Engineer: Our target is the SCP domain-containing protein from Mucoromycota, and the binder is a nanobody.

Target sequence: MRNSSSQAQLVLKLHNKYRAIHHAPALTWSSKLASSAHAWASQCDFKHSGDRYGENLALGYKDWNAAVGAWYDEGKHYNYNKGGFSIATGHFTQVVWKSTKQLGCAAVTCPKLGGTYYVCQYNPPGNVIDVHNAAFKRNVLKP

Starting nanobody, numbered sequentially along the chain: QVQLQESGGGLVQPGGSLRLSCAASGTSVFGDQVGWYRQAPGKERELVASIYYSGGSNYAESVEGRFTISRDNVKNTLYLQMNSLKPEDTAMYYCRDLGTNSWGQGTQVTVSS

The two are predicted to dock like this:
Amino acid sequence: MRNSSSQAQLVLKLHNKYRAIHHAPALTWSSKLASSAHAWASQCDFKHSGDRYGENLALGYKDWNAAVGAWYDEGKHYNYNKGGFSIATGHFTQVVWKSTKQLGCAAVTCPKLGGTYYVCQYNPPGNVIDVHNAAFKRNVLKP
Amino acid sequence: QVQLQESGGGLVQPGGSLRLSCAASGTSVFGDQVGWYRQAPGKERELVASIYYSGGSNYAESVEGRFTISRDNVKNTLYLQMNSLKPEDTAMYYCRDLGTNSWGQGTQVTVSS
Repeated sequence: MRNSSSQAQLVLKLHNKYRAIHHAPALTWSSKLASSAHAWASQCDFKHSGDRYGENLALGYKDWNAAVGAWYDEGKHYNYNKGGFSIATGHFTQVVWKSTKQLGCAAVTCPKLGGTYYVCQYNPPGNVIDVHNAAFKRNVLKP
Repeated sequence: QVQLQESGGGLVQPGGSLRLSCAASGTSVFGDQVGWYRQAPGKERELVASIYYSGGSNYAESVEGRFTISRDNVKNTLYLQMNSLKPEDTAMYYCRDLGTNSWGQGTQVTVSS
């Protein structure tokens, strides 16, 4: 892991750039979430941690700009009128989830996975499933 | 158990093309991120390309612009279109479901004149 302070600033700035497009308040960095993300990423198991946070995973991207960009670009598949969770859009909806407040991320080189493993954790978690997708409609706003 | 089977390897001339396929068998389906790896003799296995369920894809620098990864989520099949093949692309190619850490048996690609 390179200088984590500069990488933390980068990944936070990237999220907040995208969130501003969708009228979501800026996230703040959480060292607790970052430490949790680092501990999980260091296991080099490409699966969700099962923790109570929201979580996005990426493998093999060259840097945070590419990884966060790929998560955000899923928004091209999102139906704002219906809302709701889909594997095709779930990374995007977490990135721009309006009520999420805190972000913490880590990137770890994982030889057994064949690349850099990127883990971001979010609190409160997004992608809340409820009746008629009400949480999605409130939290995932059009540009 | 996820069972993965690669196909489409073979011998080609430099500049040629091949299309690799990987099928998940039984009741198994690919997870969110799946990928192609390759291993040349005497080298470590390397990630060649990966793709999300959404279609978002990523490539190793050595193959960017020449290889295209794709997936068919209905057929539960992963593909690698390899164009402009070079001798250094010679390797055993493996598909992998990253979430289950499942590997296929591999398919050999040999590029020689």

Analyst: Everything I report, the structures as well as the verdicts on binding, comes from computer modelling and not from a laboratory measurement.

Engineer: Start with Y52H, in CDR2 of the binder. What's its effect on binding to the target?

Analyst: Negative, and by a wide margin in the predictions, so the starting design remains the parent. The binder's Y52 hydrogen-bonds through its side chain to the backbone of target L57 and to target W71, and it rests against A58, Y61 and H91 of the target. With H52 the model finds no binding pose it can trust. Histidine is smaller than tyrosine and lacks its phenol, which may leave this contact-rich spot poorly filled.

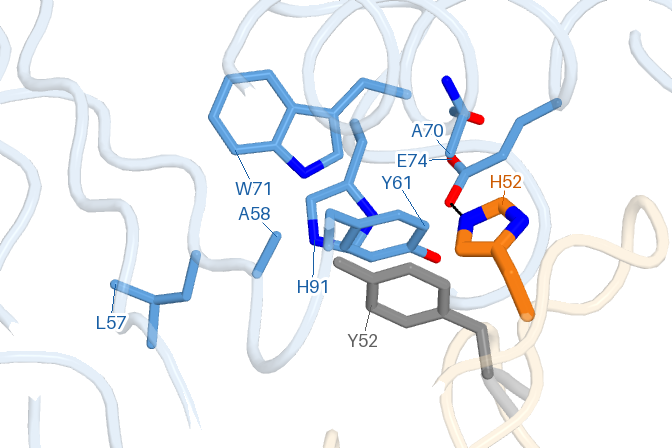
Y52H, with the old side chain in gray, the new one in orange, and target residues including L57, Y61, W71 and H91 in blue. The close-ups each come from a single predicted structure, whose polar contacts are dashed; the discussion ignores those that don't recur across predictions.

Engineer: Next is D32E, in CDR1. Is that variant predicted to be an improvement on the parent?

Analyst: No, it's a large step backward by prediction, and the parent is unchanged. The binder's D32 hydrogen-bonds to target H91. E32 keeps the negative charge, yet the modelled complex no longer holds together convincingly. The only chemical difference is a slightly longer side chain, so the likely inference is that length matters here as well as charge.

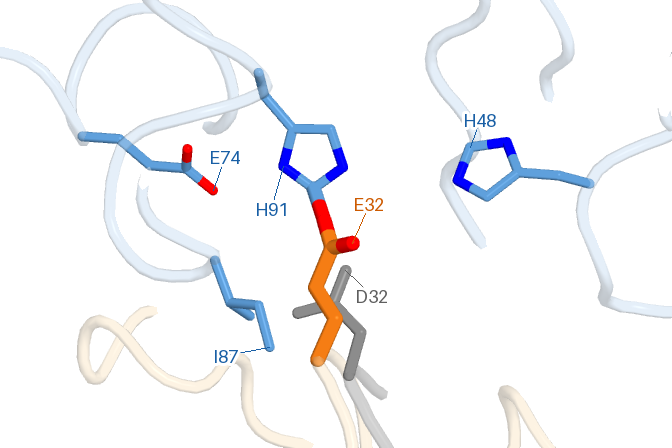
D32E on the binder, shown with target residues H48, E74, I87 and H91.

Engineer: Now L98V, in CDR3. Is binding lost?

Analyst: Yes, predicted binding declines sharply, and L98 stays in the parent. That leucine sits against F46 and L59 of the target, a greasy contact. V98 is just as apolar but shorter, and no reliable pose comes out of the modelling. A plausible reading is that the smaller side chain fills the space less well.

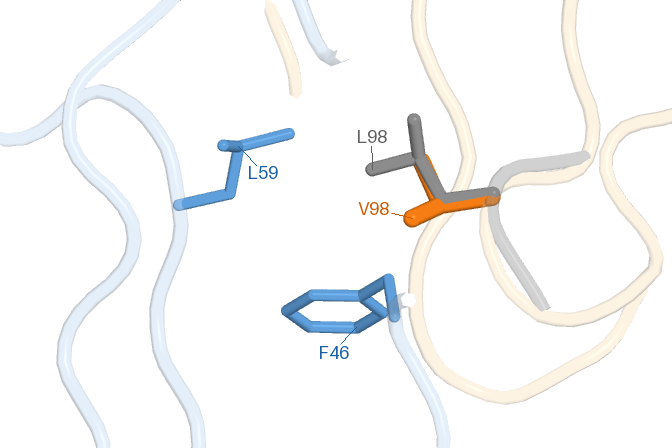
L98V, the variant laid onto the earlier design's pose, with target residues F46 and L59.

Engineer: Take Q33W, back in CDR1. Does it do anything to binding at all?

Analyst: Yes, it weakens it greatly, according to the predictions, so Q33 is kept. In the parent, the binder's Q33 lies against target F46, and its side chain hydrogen-bonds to the backbone of target L59. For W33 the model can't settle on a pose. Tryptophan is much bulkier than glutamine, and sheer size may be the problem.

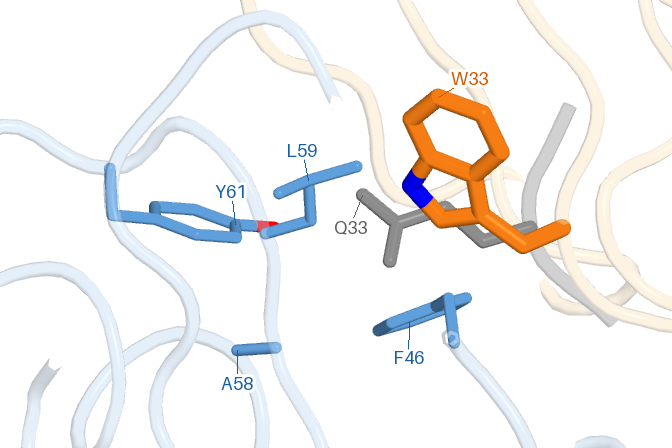
Q33W on the binder, with target residues F46, A58, L59 and Y61.

Engineer: Suppose Q33Y + S57D were applied together, one substitution in CDR1 and one in CDR2. What would you expect against the target?

Analyst: Expect stronger binding: the pair is predicted to be better, and it becomes the new parent, carrying Y33 and D57. The binder's Y33 keeps the hydrogen bond to the backbone of target L59 and now covers L59 as well as F46. Position 57 makes only marginal contact with target Y61, both as serine and as aspartate. Elsewhere, the binder's L47 gains a contact with target L59. The aromatic ring at 33 probably suits its apolar neighbours, but the substitutions arrived together, so neither can claim the gain alone.

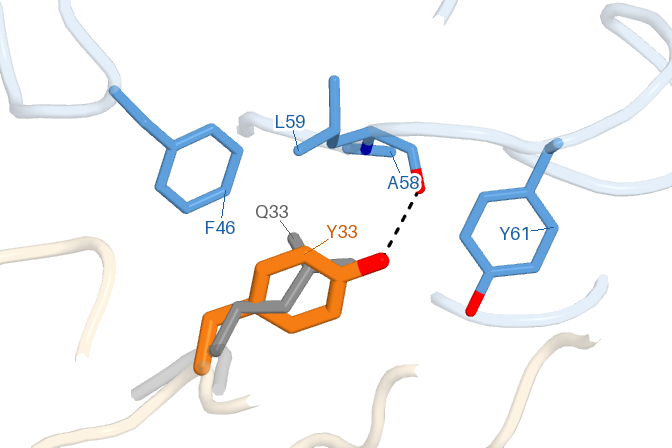
The Q33Y substitution, with target residues F46, A58, L59 and Y61.

Engineer: From that new parent, consider D32W + S54I, in CDR1 and CDR2. Does binding rise?

Analyst: No, it falls a long way in the predictions, and the design is dropped. In the current parent, the binder's D32 rests against target I87. The side chain of S54 hydrogen-bonds to target E74, its backbone hydrogen-bonds to target H77, and it also touches A88. With both replaced, no dependable pose remains. Isoleucine can't make the serine's side-chain hydrogen bond, which may contribute, though this pair can't tell us which substitution does the damage.

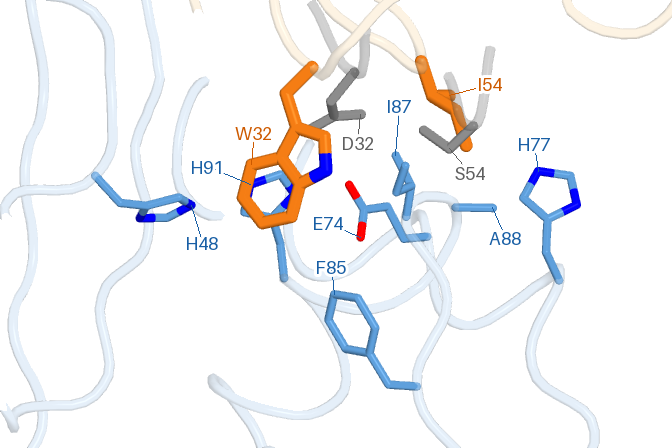
D32W + S54I on the binder, with target residues including E74, H77, I87, A88 and H91.

Engineer: What about Y53V, in CDR2? Its effect?

Analyst: Negative, with a large predicted loss, so Y53 stays. The tyrosine lies over I87 and A88 of the target. V53 is also able to sit against apolar residues, but the model loses confidence in the complex. Valine is far smaller and has no ring, so it probably covers too little of that patch.

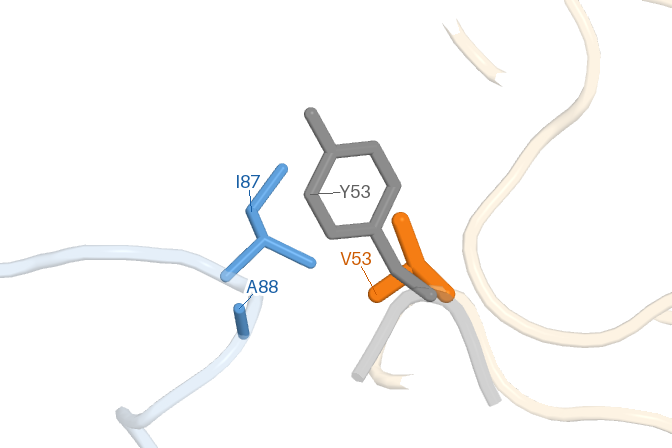
Y53V on the binder, with target residues I87 and A88.

Engineer: Would D32M, on its own in CDR1, be predicted to improve on the parent?

Analyst: No, it's a marked step backward in the predictions, and the parent keeps D32. The aspartate's recorded contact is with target I87, an apolar residue, so methionine might look compatible. Even so, M32 yields no credible pose. It is longer than aspartate and has no charge, and either change could be responsible; the single contact with I87 doesn't settle it.

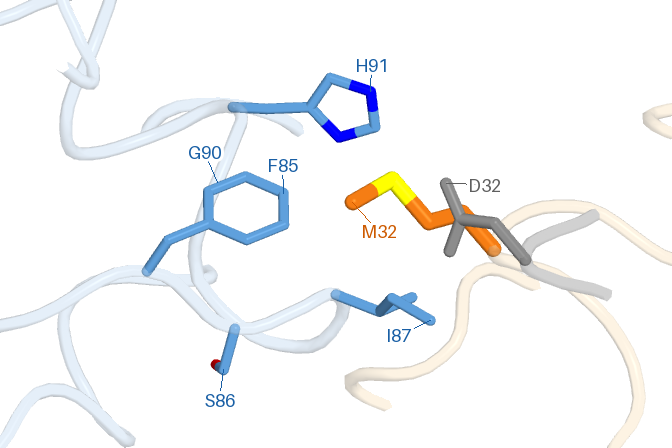
D32M on the binder, with target residues F85, S86, I87, G90 and H91.

Engineer: Then N58I, near the end of CDR2. Is binding lost with it?

Analyst: Yes, a steep decline is predicted, and N58 is retained. Its side chain hydrogen-bonds to the backbone of target G60, and it also rests against target Y61. With I58, the modelled interface can't be placed with any assurance. Isoleucine can offer bulk to Y61 but no hydrogen bond to G60, and that lost polarity is the likeliest reason.

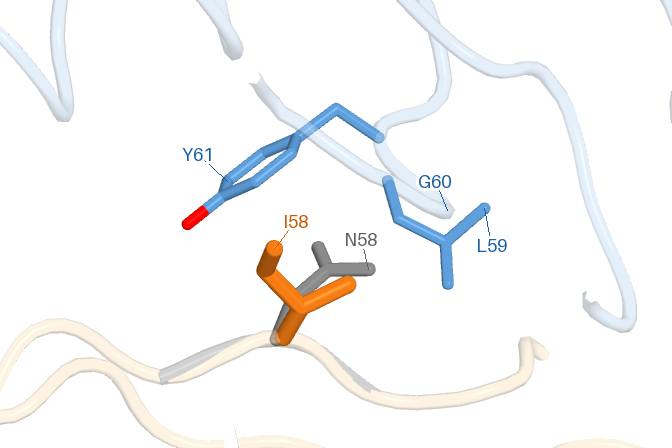
N58I, the variant laid onto the earlier design's pose, with target residues L59, G60 and Y61.

Engineer: Does S54D, in CDR2, do anything to binding?

Analyst: Yes, it weakens it severely by prediction, leaving the parent as it was. The binder's S54 hydrogen-bonds to target E74 through its side chain, and to target H77 through its backbone. D54 leaves the model without a believable pose. Aspartate puts a negative charge beside the glutamate, so repulsion is a reasonable inference.

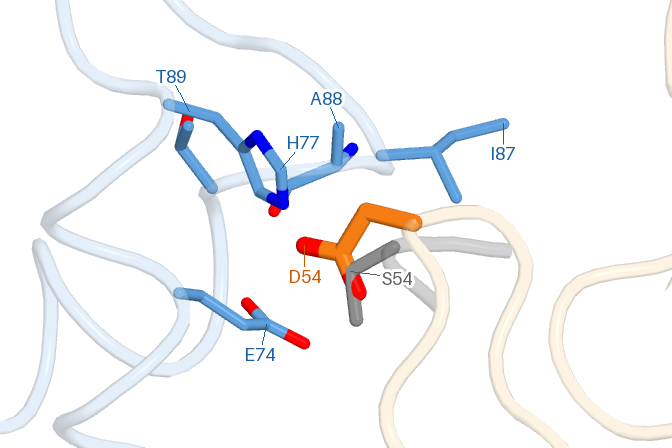
S54D, the variant laid onto the earlier design's pose, with target residues E74, H77, I87, A88 and T89.

Engineer: If Y52L were applied in CDR2, what would you expect?

Analyst: Expect weaker binding. The predicted loss is plain but not a collapse, and Y52 stays in the parent. Here the model does still offer a pose to inspect. Y52's hydrogen bonds to target W71 and the backbone of target L57 are gone, and L52 only grazes Y61, E74 and H91 of the target. The binder's Y33 picks up a contact with target A58, while its R96 loses a hydrogen bond to the backbone of target K112. Leucine has no hydroxyl or ring to replace what tyrosine provides, which probably explains much of the loss.

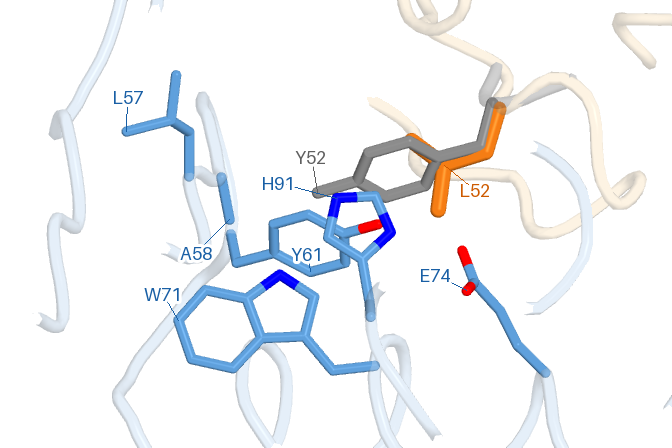
Y52L on the binder, with target residues L57, A58, Y61, W71, E74 and H91.

Engineer: Determine whether binding rises after S54G, in CDR2.

Analyst: No, it falls heavily in the predictions, and S54 is kept. Glycine still has a backbone that could, in principle, reach target H77, but it has no side chain to hydrogen-bond with target E74. No trustworthy pose is produced. The missing hydroxyl is the simplest explanation, and glycine's added flexibility may also hurt.

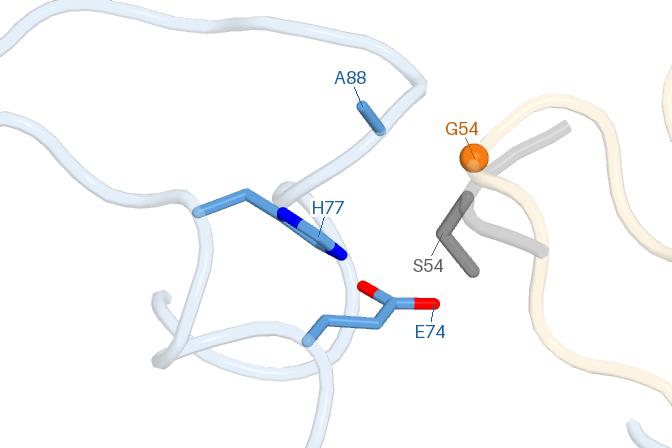
S54G on the binder, with target residues E74, H77 and A88.

Engineer: Now a pair, D32L + Y52Q, in CDR1 and CDR2. What's the effect?

Analyst: Negative, and strongly so by prediction; neither substitution is carried forward. Together they replace the aspartate next to target I87 and the tyrosine that bonds to target W71 and the backbone of L57. The model gives no firm pose. Glutamine is polar but has no aromatic ring for Y61 and H91 of the target, a possible factor, although the pair doesn't separate the two effects.

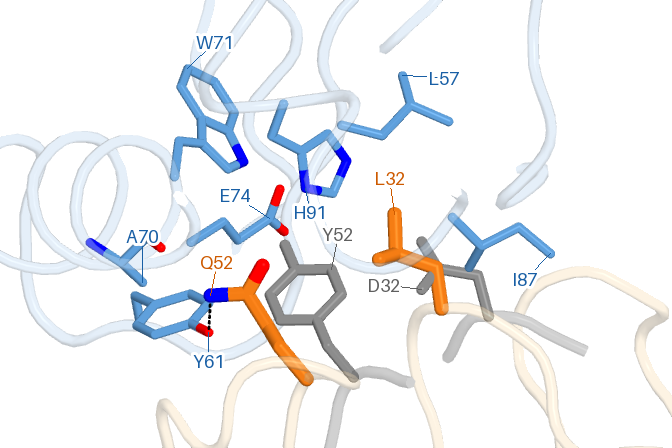
D32L + Y52Q on the binder, with target residues including L57, Y61, W71, I87 and H91.

Engineer: And D32M + Y52F, at the same two positions? Is it predicted to beat the parent?

Analyst: No, it's far behind in the predictions, so the parent stands. F52 keeps the ring but loses the hydroxyl needed for Y52's hydrogen bonds to target W71 and the backbone of L57. Once more the pose is unreliable. D32M alone already had a result this poor, so it may account for the whole failure, and Y52F can't be judged from this design.

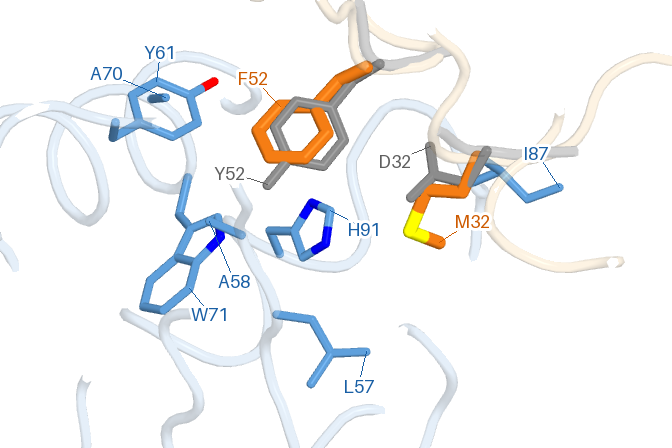
D32M + Y52F on the binder, with target residues including L57, Y61, W71, I87 and H91.

Engineer: Consider D57L + L98Y, in CDR2 and CDR3. Is binding lost?

Analyst: Yes, a large drop is predicted, and the parent keeps D57 and L98. D57 has only a faint contact with target Y61, whereas L98 sits against F46 and L59 of the target. With both changed, the modelled complex is not dependable. Tyrosine is larger and more polar than leucine, so it may fit that apolar site poorly, but D57L can't be cleared of blame.

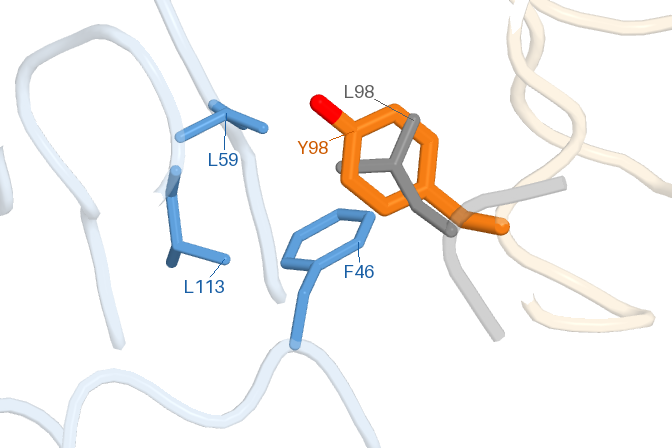
The L98Y substitution, with target residues F46, L59 and L113.

Engineer: Does Y33F, in CDR1, do anything to binding at all?

Analyst: Yes, it strengthens it: the design is predicted to be better than its parent and replaces it. F33 still covers F46 and L59 of the target, but the hydrogen bond to the backbone of L59 is gone. Counting contacts would not predict a gain. One possible inference is that a purely apolar ring is more at ease between these two residues than one carrying a hydroxyl.

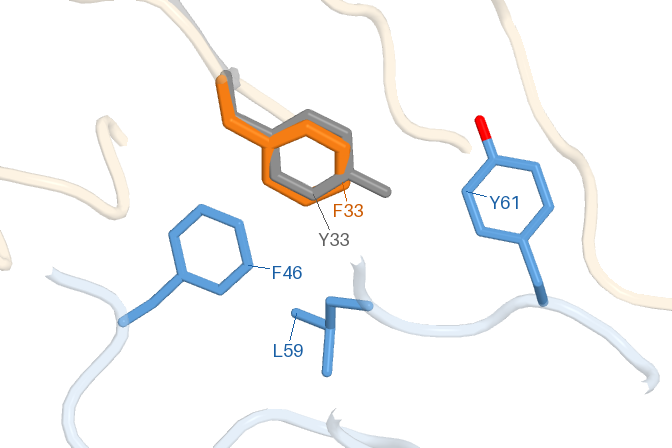
Y33F on the binder, with target residues F46, L59 and Y61.

Engineer: Where does that leave us overall?

Analyst: The Y33F design is the best of all, predicted to bind far better than the starting nanobody. It differs from it by Q33F and S57D.

Final design: QVQLQESGGGLVQPGGSLRLSCAASGTSVFGDFVGWYRQAPGKERELVASIYYSGGDNYAESVEGRFTISRDNVKNTLYLQMNSLKPEDTAMYYCRDLGTNSWGQGTQVTVSS

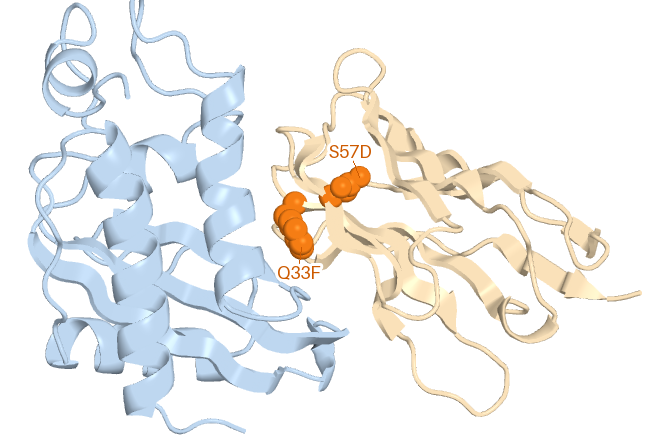
The whole final complex, with the target in pale blue, the binder in pale orange, and the side chains that differ from the start as orange spheres.

Engineer: So what does this target want from a binder?

Analyst: The predictions favor an apolar, mid-sized aromatic at binder position 33, against target F46 and L59: phenylalanine over tyrosine, with tryptophan failing. Beside it, L98 is best left alone, since even valine fails; tyrosine there failed only alongside D57L.

In CDR2, they favor tyrosine at 52, where histidine and leucine both lose, and at 53, where only valine was tried. Position 54 wants a small side chain that can hydrogen-bond to target E74: glycine and aspartate each fail, as does isoleucine in a pair. Position 58 wants asparagine's polar reach to the backbone of target G60, not isoleucine.

At position 32, keep aspartate. Glutamate and methionine fail alone, and tryptophan and leucine fail in pairs, though the contacts don't fully say why. S57D came in with Q33Y, so its own value is unknown.

What to avoid, then, is extra negative charge near target E74, oversized rings at 33, and trimming the side chains that cover the target's apolar patches.